# Mutational analysis of a nanobody designed against an excisionase

Target, an excisionase from Promicromonosporaceae: MTALDSRTVVPEERDADALTMLADTLASVSAAEIVVRDGARAPIPGDLVELLRDAVSNLASGRAVTLTTRDSVLTTQAAANLLGVSRPTLVRLLDQHLIPYTQPQTHRRVLLADVLAYRAKLREQQGRALQEMADEAQQDGLTGFVETR

Starting nanobody (both chains numbered sequentially): EVQLVESGGGLVEAGGSLRLSCVASGLPSEPLLMAWFRQVPGQEREFVSHIGWLLGSAYYADSVKGRFTISRDNAKNAMYLQMNELKPDDTAVYYCAATIIETDSSGRPKRRTFWGQGTQVTVSS

A model of the two together, with the target as the first chain:
Amino acid sequence: MTALDSRTVVPEERDADALTMLADTLASVSAAEIVVRDGARAPIPGDLVELLRDAVSNLASGRAVTLTTRDSVLTTQAAANLLGVSRPTLVRLLDQHLIPYTQPQTHRRVLLADVLAYRAKLREQQGRALQEMADEAQQDGLTGFVETR
Amino acid sequence: EVQLVESGGGLVEAGGSLRLSCVASGLPSEPLLMAWFRQVPGQEREFVSHIGWLLGSAYYADSVKGRFTISRDNAKNAMYLQMNELKPDDTAVYYCAATIIETDSSGRPKRRTFWGQGTQVTVSS
């Protein structure tokens, strides 16, 4: 695991009323956006709303909150589930070095980020292939072959 | 030699169903994806549906969403298109296509696409 970066927010007494109001507001919503003082708006993704709800609830209760970031490590079965393939298929991808992994003991470990990067790479290649098929289809009525160089 | 062979086309009344099959043989590697296109004479081929081969993700043209279902059988190198609630506008020659990634003589990866000969689907009113 990489070294952890962390930051702690400690609730201050002077913020208690604001924290309580924010906690009450977040407790009942499923969607939110940030509105800054000049009127600009940005939506908050739902998972981040839940994270904010948990953090503010703890701060309003007088607890400090520490944010720590780290890489998510998956088993081969979890990585396979995420990709929607069998575990043997996932292991084949690892053995072919198409997805990075480590094996500190008997079991392979795969980073979530690397699985997502592989999925994104596949989707990008598929998008290019579909565009090439569409281009060939547009040319078919004139020549009956595709010029690809 | 690579061959993609479509089957399952035919004549069907509006509202009916057909199931198309495409079997790929001779591919030098597993497909990146397989797709269905269709063509009415005098028109360009139009996208119908595709399926990512490894992950099984399916995508559809708006005109067929909810009526058509694509699937695949990786072991047989086969792709299927279940067509329900057929309309006269679905009348066309349906083509199977497959794309693979292979390495050229200089070692660079490139995509190659193969097309089938097509199968006629005719939907009568």

All structures and changes in binding described here come from computation, not experiment.

## 1. Positions 32 and 111

The mutant combining L to S at position 32 (CDR1) with R to L at position 111 (CDR3) scores far below the starting sequence. Originally, L32 lies against target Q125 and Q126, while R111 hydrogen-bonds to target Q125 and forms a salt bridge with E132. Leucine can make neither bond, but the mutant has no reliable modelled complex, and either mutation may be responsible.

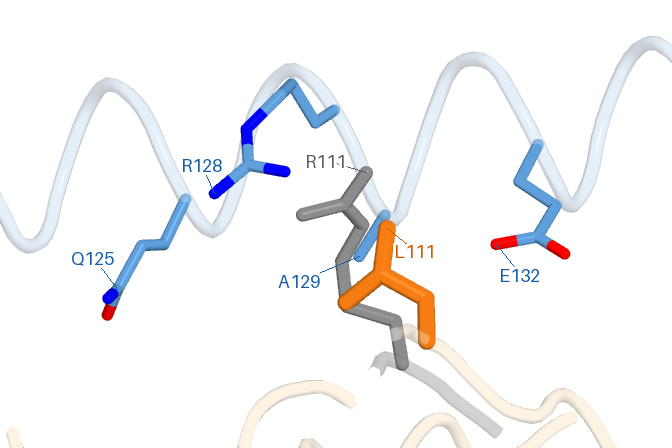
R to L at position 111 near target Q125, R128 and E132, with the old side chain gray, the new one orange and target residues blue. In every panel, a dashed line is a polar contact in that particular model; the description keeps to bonds found in a majority of the models.

## 2. Position 55

With L to D at position 55 (CDR2), predicted binding is stronger, and this mutant becomes the parent sequence. Leucine rests on target L83, R119 and L122, whereas aspartate only grazes target L83, G84 and V85. Binder I101 gains contact with target Q125. The leucine's packing appears dispensable, perhaps because this site suits a polar group.

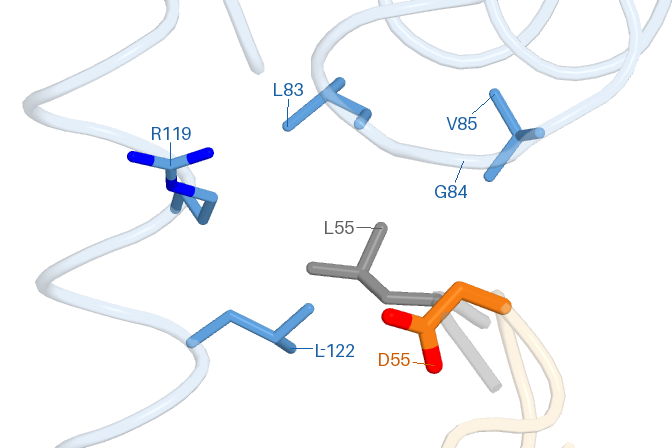
L to D at position 55, with target L83, G84, V85, R119 and L122.

## 3. Position 113

T to I at position 113 (CDR3) leaves predicted binding essentially unchanged and is not retained. Threonine contacts only target M133, and isoleucine adds E132 and E136. Binder A35 loses its contact with M133, possibly offsetting the gain.

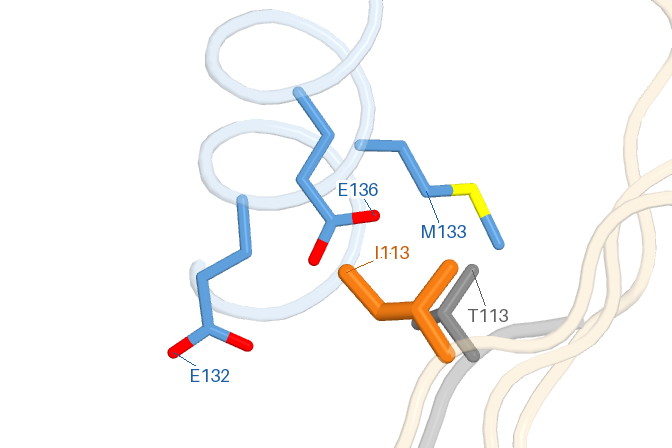
T to I at position 113 beside target E132, M133 and E136.

## 4. Positions 33 and 113

Together, L to F at position 33 (CDR1) and T to L at position 113 greatly underperform the parent sequence in silico. Both original residues touch target M133, and L33 also meets target Q126 and L130. Two larger side chains might crowd the methionine, although the modelled complex is too uncertain to show this.

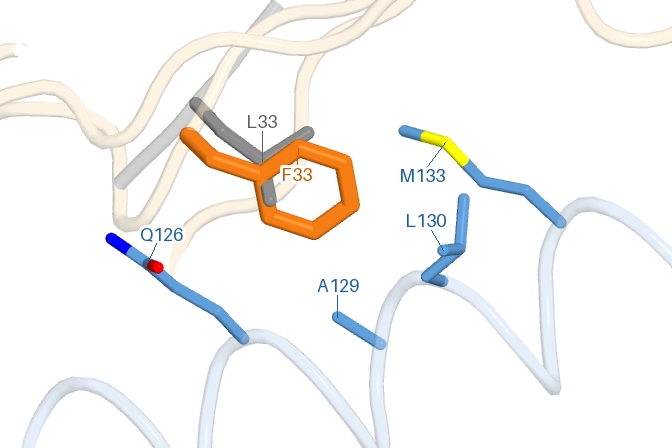
L to F at position 33, with target Q126, A129, L130 and M133.

## 5. Position 100

I to T at position 100 (CDR3) scores level with the parent sequence, which stays in place. Neither side chain contacts the target consistently. A salt bridge appears between binder R45 and target D140, without evident benefit.

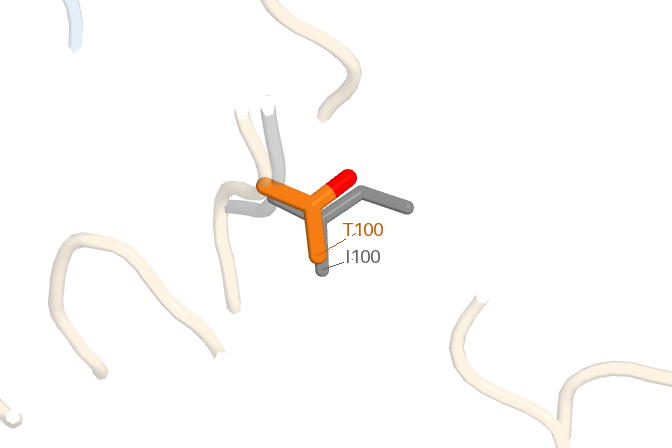
I to T at position 100, with no target residue close enough to draw.

## 6. Positions 52 and 111

G to A at position 52 (CDR2), paired with R to K at position 111, is predicted to weaken binding. Residue 52 skims target Q126 in both forms. Lysine preserves the salt bridge to target E132 but loses the hydrogen bond to Q125 and the packing against R128. Charge alone may not replace arginine's broad guanidinium group, though that mutation is not tested singly.

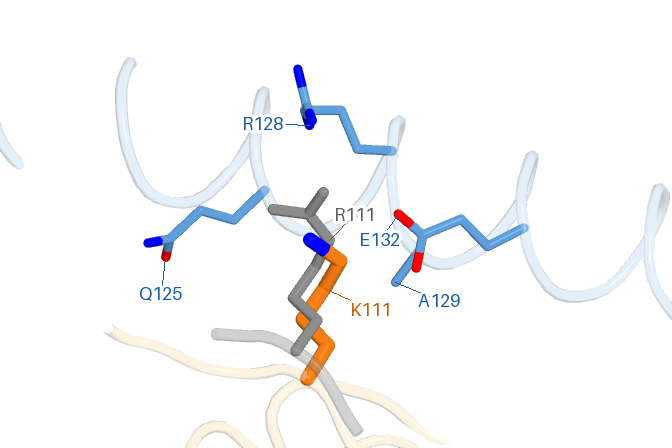
R to K at position 111 near target Q125, R128, A129 and E132.

## 7. Positions 35 and 55

A mutant carrying A to I at position 35 (CDR1) and D to S at position 55 is far inferior by the score. In the parent sequence, A35 abuts target M133 and D55 brushes target L83 to V85. Isoleucine may be too bulky beside the methionine, but no dependable model is available to separate the two effects.

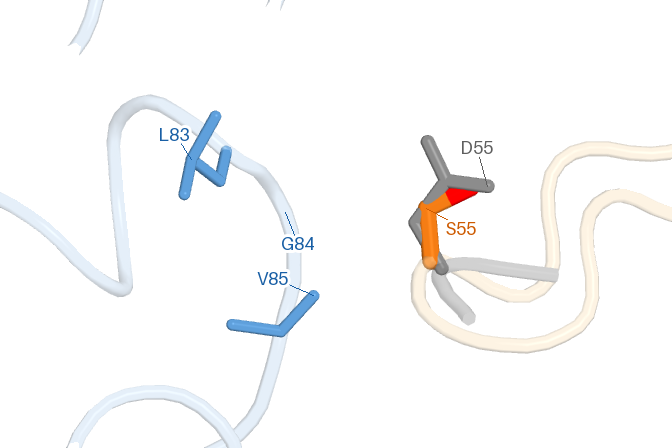
D to S at position 55 alongside target L83, G84 and V85.

## 8. Positions 54 and 111

Predicted binding is much weaker with L to A at position 54 (CDR2) and R to L at position 111, and the docking arrangement is unresolved. Alanine removes most of a side chain that covers target V85 and T89. Leucine again removes the charge that pairs with target E132. Both mutants containing L111 fare badly, although each has a second mutation.

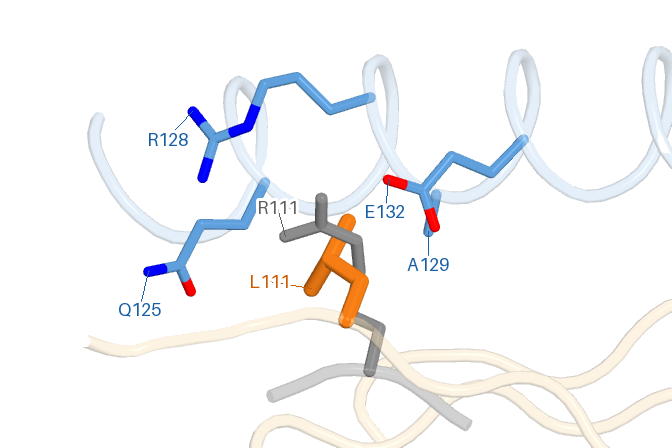
R to L at position 111, with target Q125, R128, A129 and E132.

## 9. Position 110

K to R at position 110 (CDR3) performs on a par with the parent sequence in silico and is set aside. The charge is conserved and, unlike neighbouring R111, neither residue steadily engages the target.

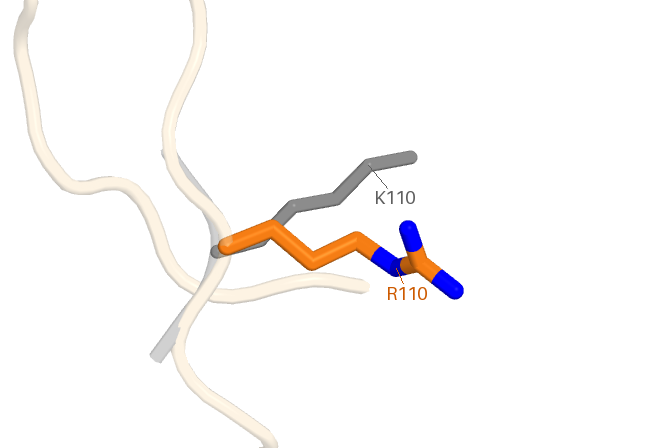
K to R at position 110, with no target residue within drawing range.

## 10. Position 32

On its own, L to Y at position 32 scores far below the parent sequence. Leucine fits against L122, Q125 and Q126 on the target helix, while tyrosine yields no trustworthy complex. With the earlier serine mutant, this suggests that the site prefers a medium-sized aliphatic residue.

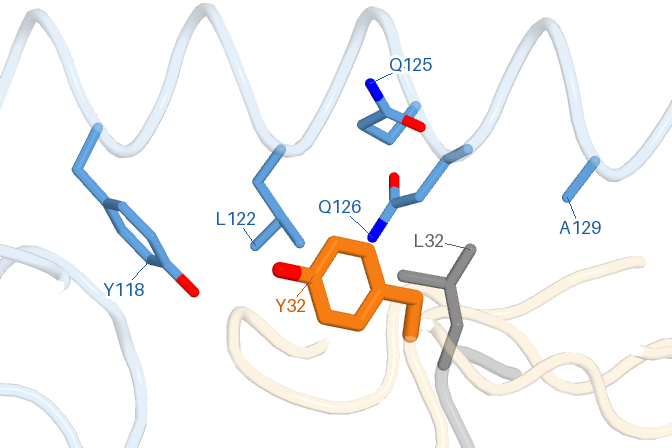
L to Y at position 32 among target Y118, L122, Q125, Q126 and A129.

## 11. Positions 33 and 98

L to F at position 33 with A to L at position 98 (CDR3) is predicted to weaken binding sharply. Phenylalanine keeps leucine's contacts and adds target A129, while residue 98 remains at the fringe of target M133. Binder A35 disengages from target M133, and binder I101 from target Q125. These modest shifts do not explain so large a drop.

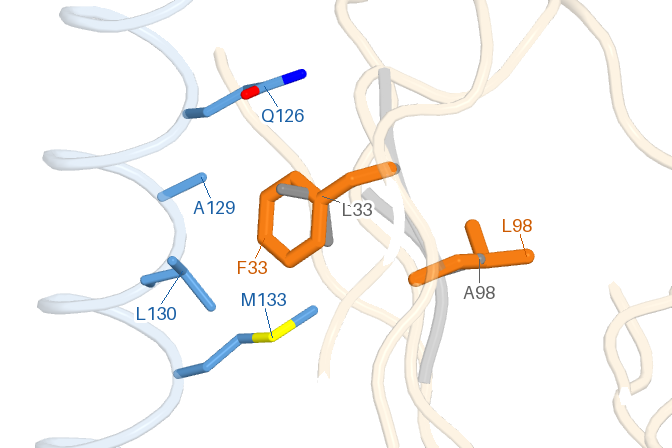
L to F at position 33 and A to L at position 98, with target Q126, A129, L130 and M133.

## 12. Positions 33 and 113

The combination of L to I at position 33 and T to I at position 113 outperforms the parent sequence in silico and replaces it. I33 adds target A129 to leucine's contacts, I113 spans target E132, M133 and E136, and framework F47 now meets target L130. Binder R111 loses its hydrogen bond to target Q125. Since I113 alone is neutral, the gain probably requires I33, whose branched shape may fit this hydrophobic helix face better.

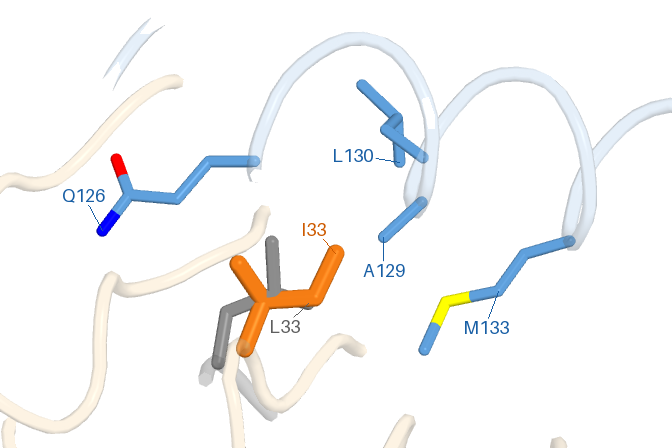
L to I at position 33 against target Q126, A129, L130 and M133.

## 13. Positions 33 and 113

I to V at position 33 plus I to F at position 113 is markedly inferior by the score. The shorter valine reaches only target Q126, losing A129, L130 and M133. F113 keeps target M133 but trades E132 and E136 for packing and a backbone hydrogen bond with G144. Reduced coverage of the helix, from either mutation or both, is a plausible cause.

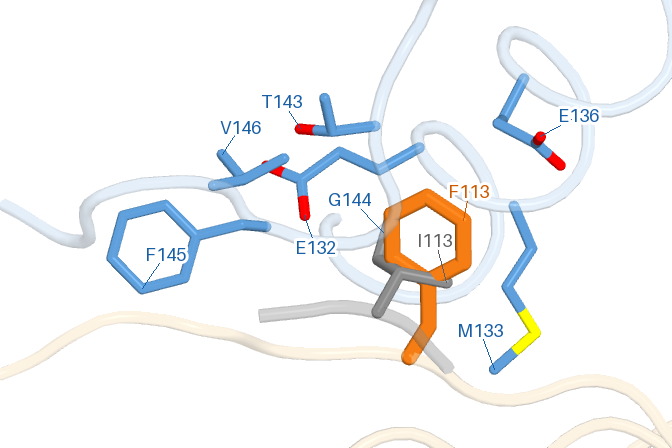
I to F at position 113, with target E132, M133, E136 and T143 to V146.

## 14. Positions 52 and 57

Predicted binding hardly changes with G to A at position 52 and S to N at position 57 (CDR2), so the parent sequence is kept. Residue 52 stays marginal to target Q126, and asparagine loses serine's faint contact there. Elsewhere, gains and losses may cancel: binder R111 regains its bond to target Q125, while binder D55 leaves target L122.

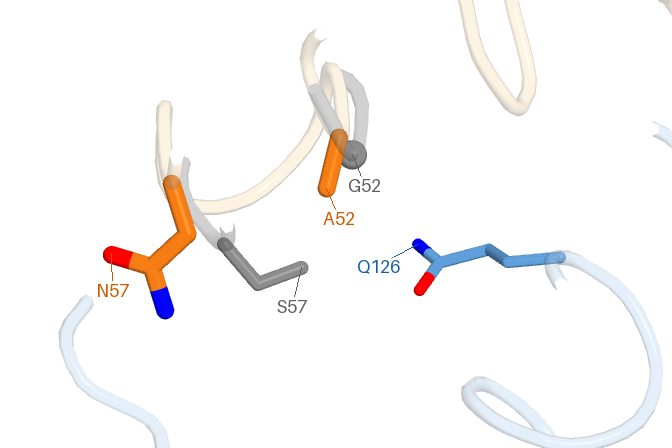
G to A at position 52 and S to N at position 57 near target Q126.

## 15. Positions 52 and 55

G to A at position 52 with D to Q at position 55 scores above the parent sequence, and both mutations are carried forward. In the parent sequence, D55 now touches target L122 and hydrogen-bonds to target Q126; glutamine keeps only the bond. Binder L32 recovers a backbone hydrogen bond to target Q126, and R111 its bond to target Q125. A52 makes little contact and brings no gain in the preceding mutant, so the longer, neutral Q55 is the likelier contributor.

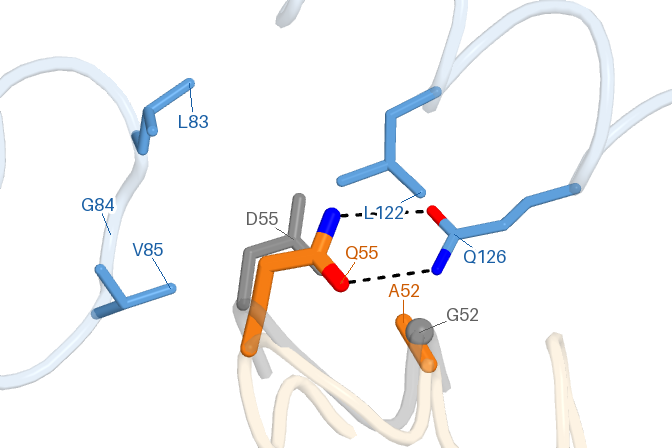
D to Q at position 55 and G to A at position 52, with target V85, L122 and Q126.

## 16. Positions 52 and 55

With A to L at position 52 and Q to G at position 55, the mutant underperforms severely in silico. L52 presses more fully on target Q126, but G55 only brushes target G84 and V85. The hydrogen bonds from binder residues 55 and 32 to target Q126 both disappear, which may outweigh the added packing.

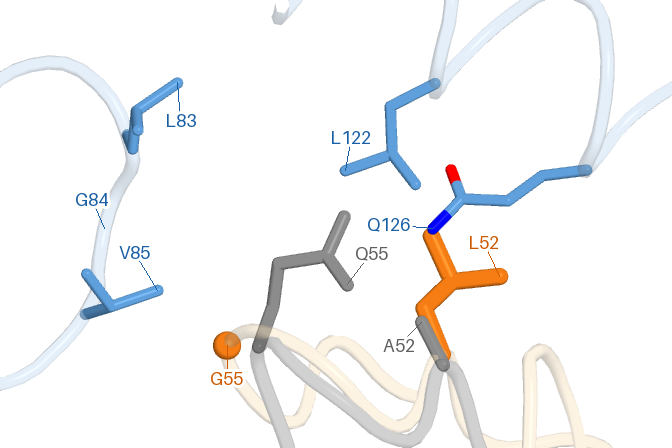
Q to G at position 55 and A to L at position 52, with target G84, V85 and Q126.

## 17. Positions 54 and 113

L to F at position 54 and I to K at position 113 together give weaker predicted binding. F54 keeps target T89 but exchanges V85 for L93 and L122. K113 retains isoleucine's contacts and adds a salt bridge to target E136, while binder A35 loses target M133. The new ion pair may not repay placing a charge beside the methionine, or the ring may fit poorly.

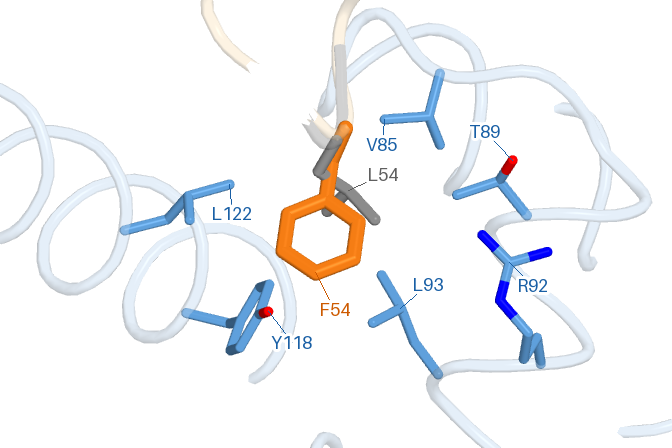
L to F at position 54 among target V85, T89, L93 and L122.

## 18. Positions 33 and 55

I to D at position 33 with Q to P at position 55 scores far below the parent sequence, and no credible complex emerges. Aspartate puts a charge where isoleucine covers target L130 and M133. Proline cannot reproduce glutamine's hydrogen bond to target Q126 and may distort the loop. Either could account for the decline.

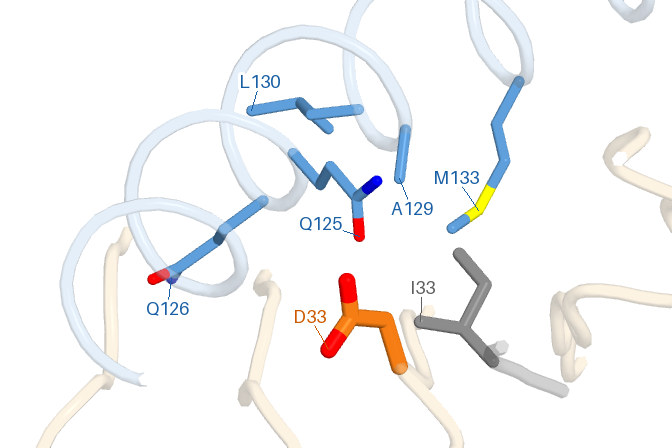
I to D at position 33, with target Q125, Q126, A129, L130 and M133.

## Final design and target preferences

The best design is mutant 15, which carries I33, A52, Q55 and I113. It scores far above the starting nanobody and has a confidently modelled interface.

Final sequence: EVQLVESGGGLVEAGGSLRLSCVASGLPSEPLIMAWFRQVPGQEREFVSHIAWLQGSAYYADSVKGRFTISRDNAKNAMYLQMNELKPDDTAVYYCAATIIETDSSGRPKRRIFWGQGTQVTVSS

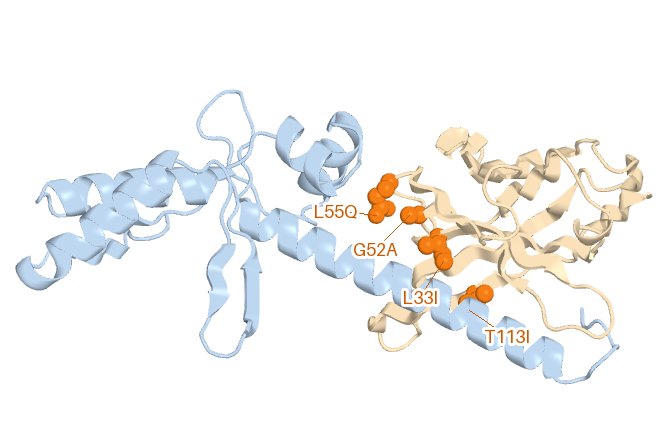
The final complex, with the target pale blue, the binder pale orange and side chains differing from the start as orange spheres.

The predictions favor closely fitted, largely nonpolar coverage of target A129, L130, M133 and A137. Binder I33 and I113 supply branched aliphatic surfaces there, alongside the small A35 and A97 and the framework aromatics F37, F47 and W115. Leucine is preferred at position 32, against target Q125 and Q126, and at position 54, against target V85 and T89.

Around this core, the models favor polar partners: glutamine at position 55 for target Q126, and arginine at position 111 for target Q125 and E132. Binder E30 and R45 form salt bridges with target R92 and D140, although neither is varied.

The clearest mutation to avoid is tyrosine at position 32. Evidence from double mutants also argues against aromatic, shorter or charged residues at position 33, bulk at position 35, and loss of R111 or Q55. The substitutions at positions 100 and 110, which lack steady target contact, offer no predicted gain.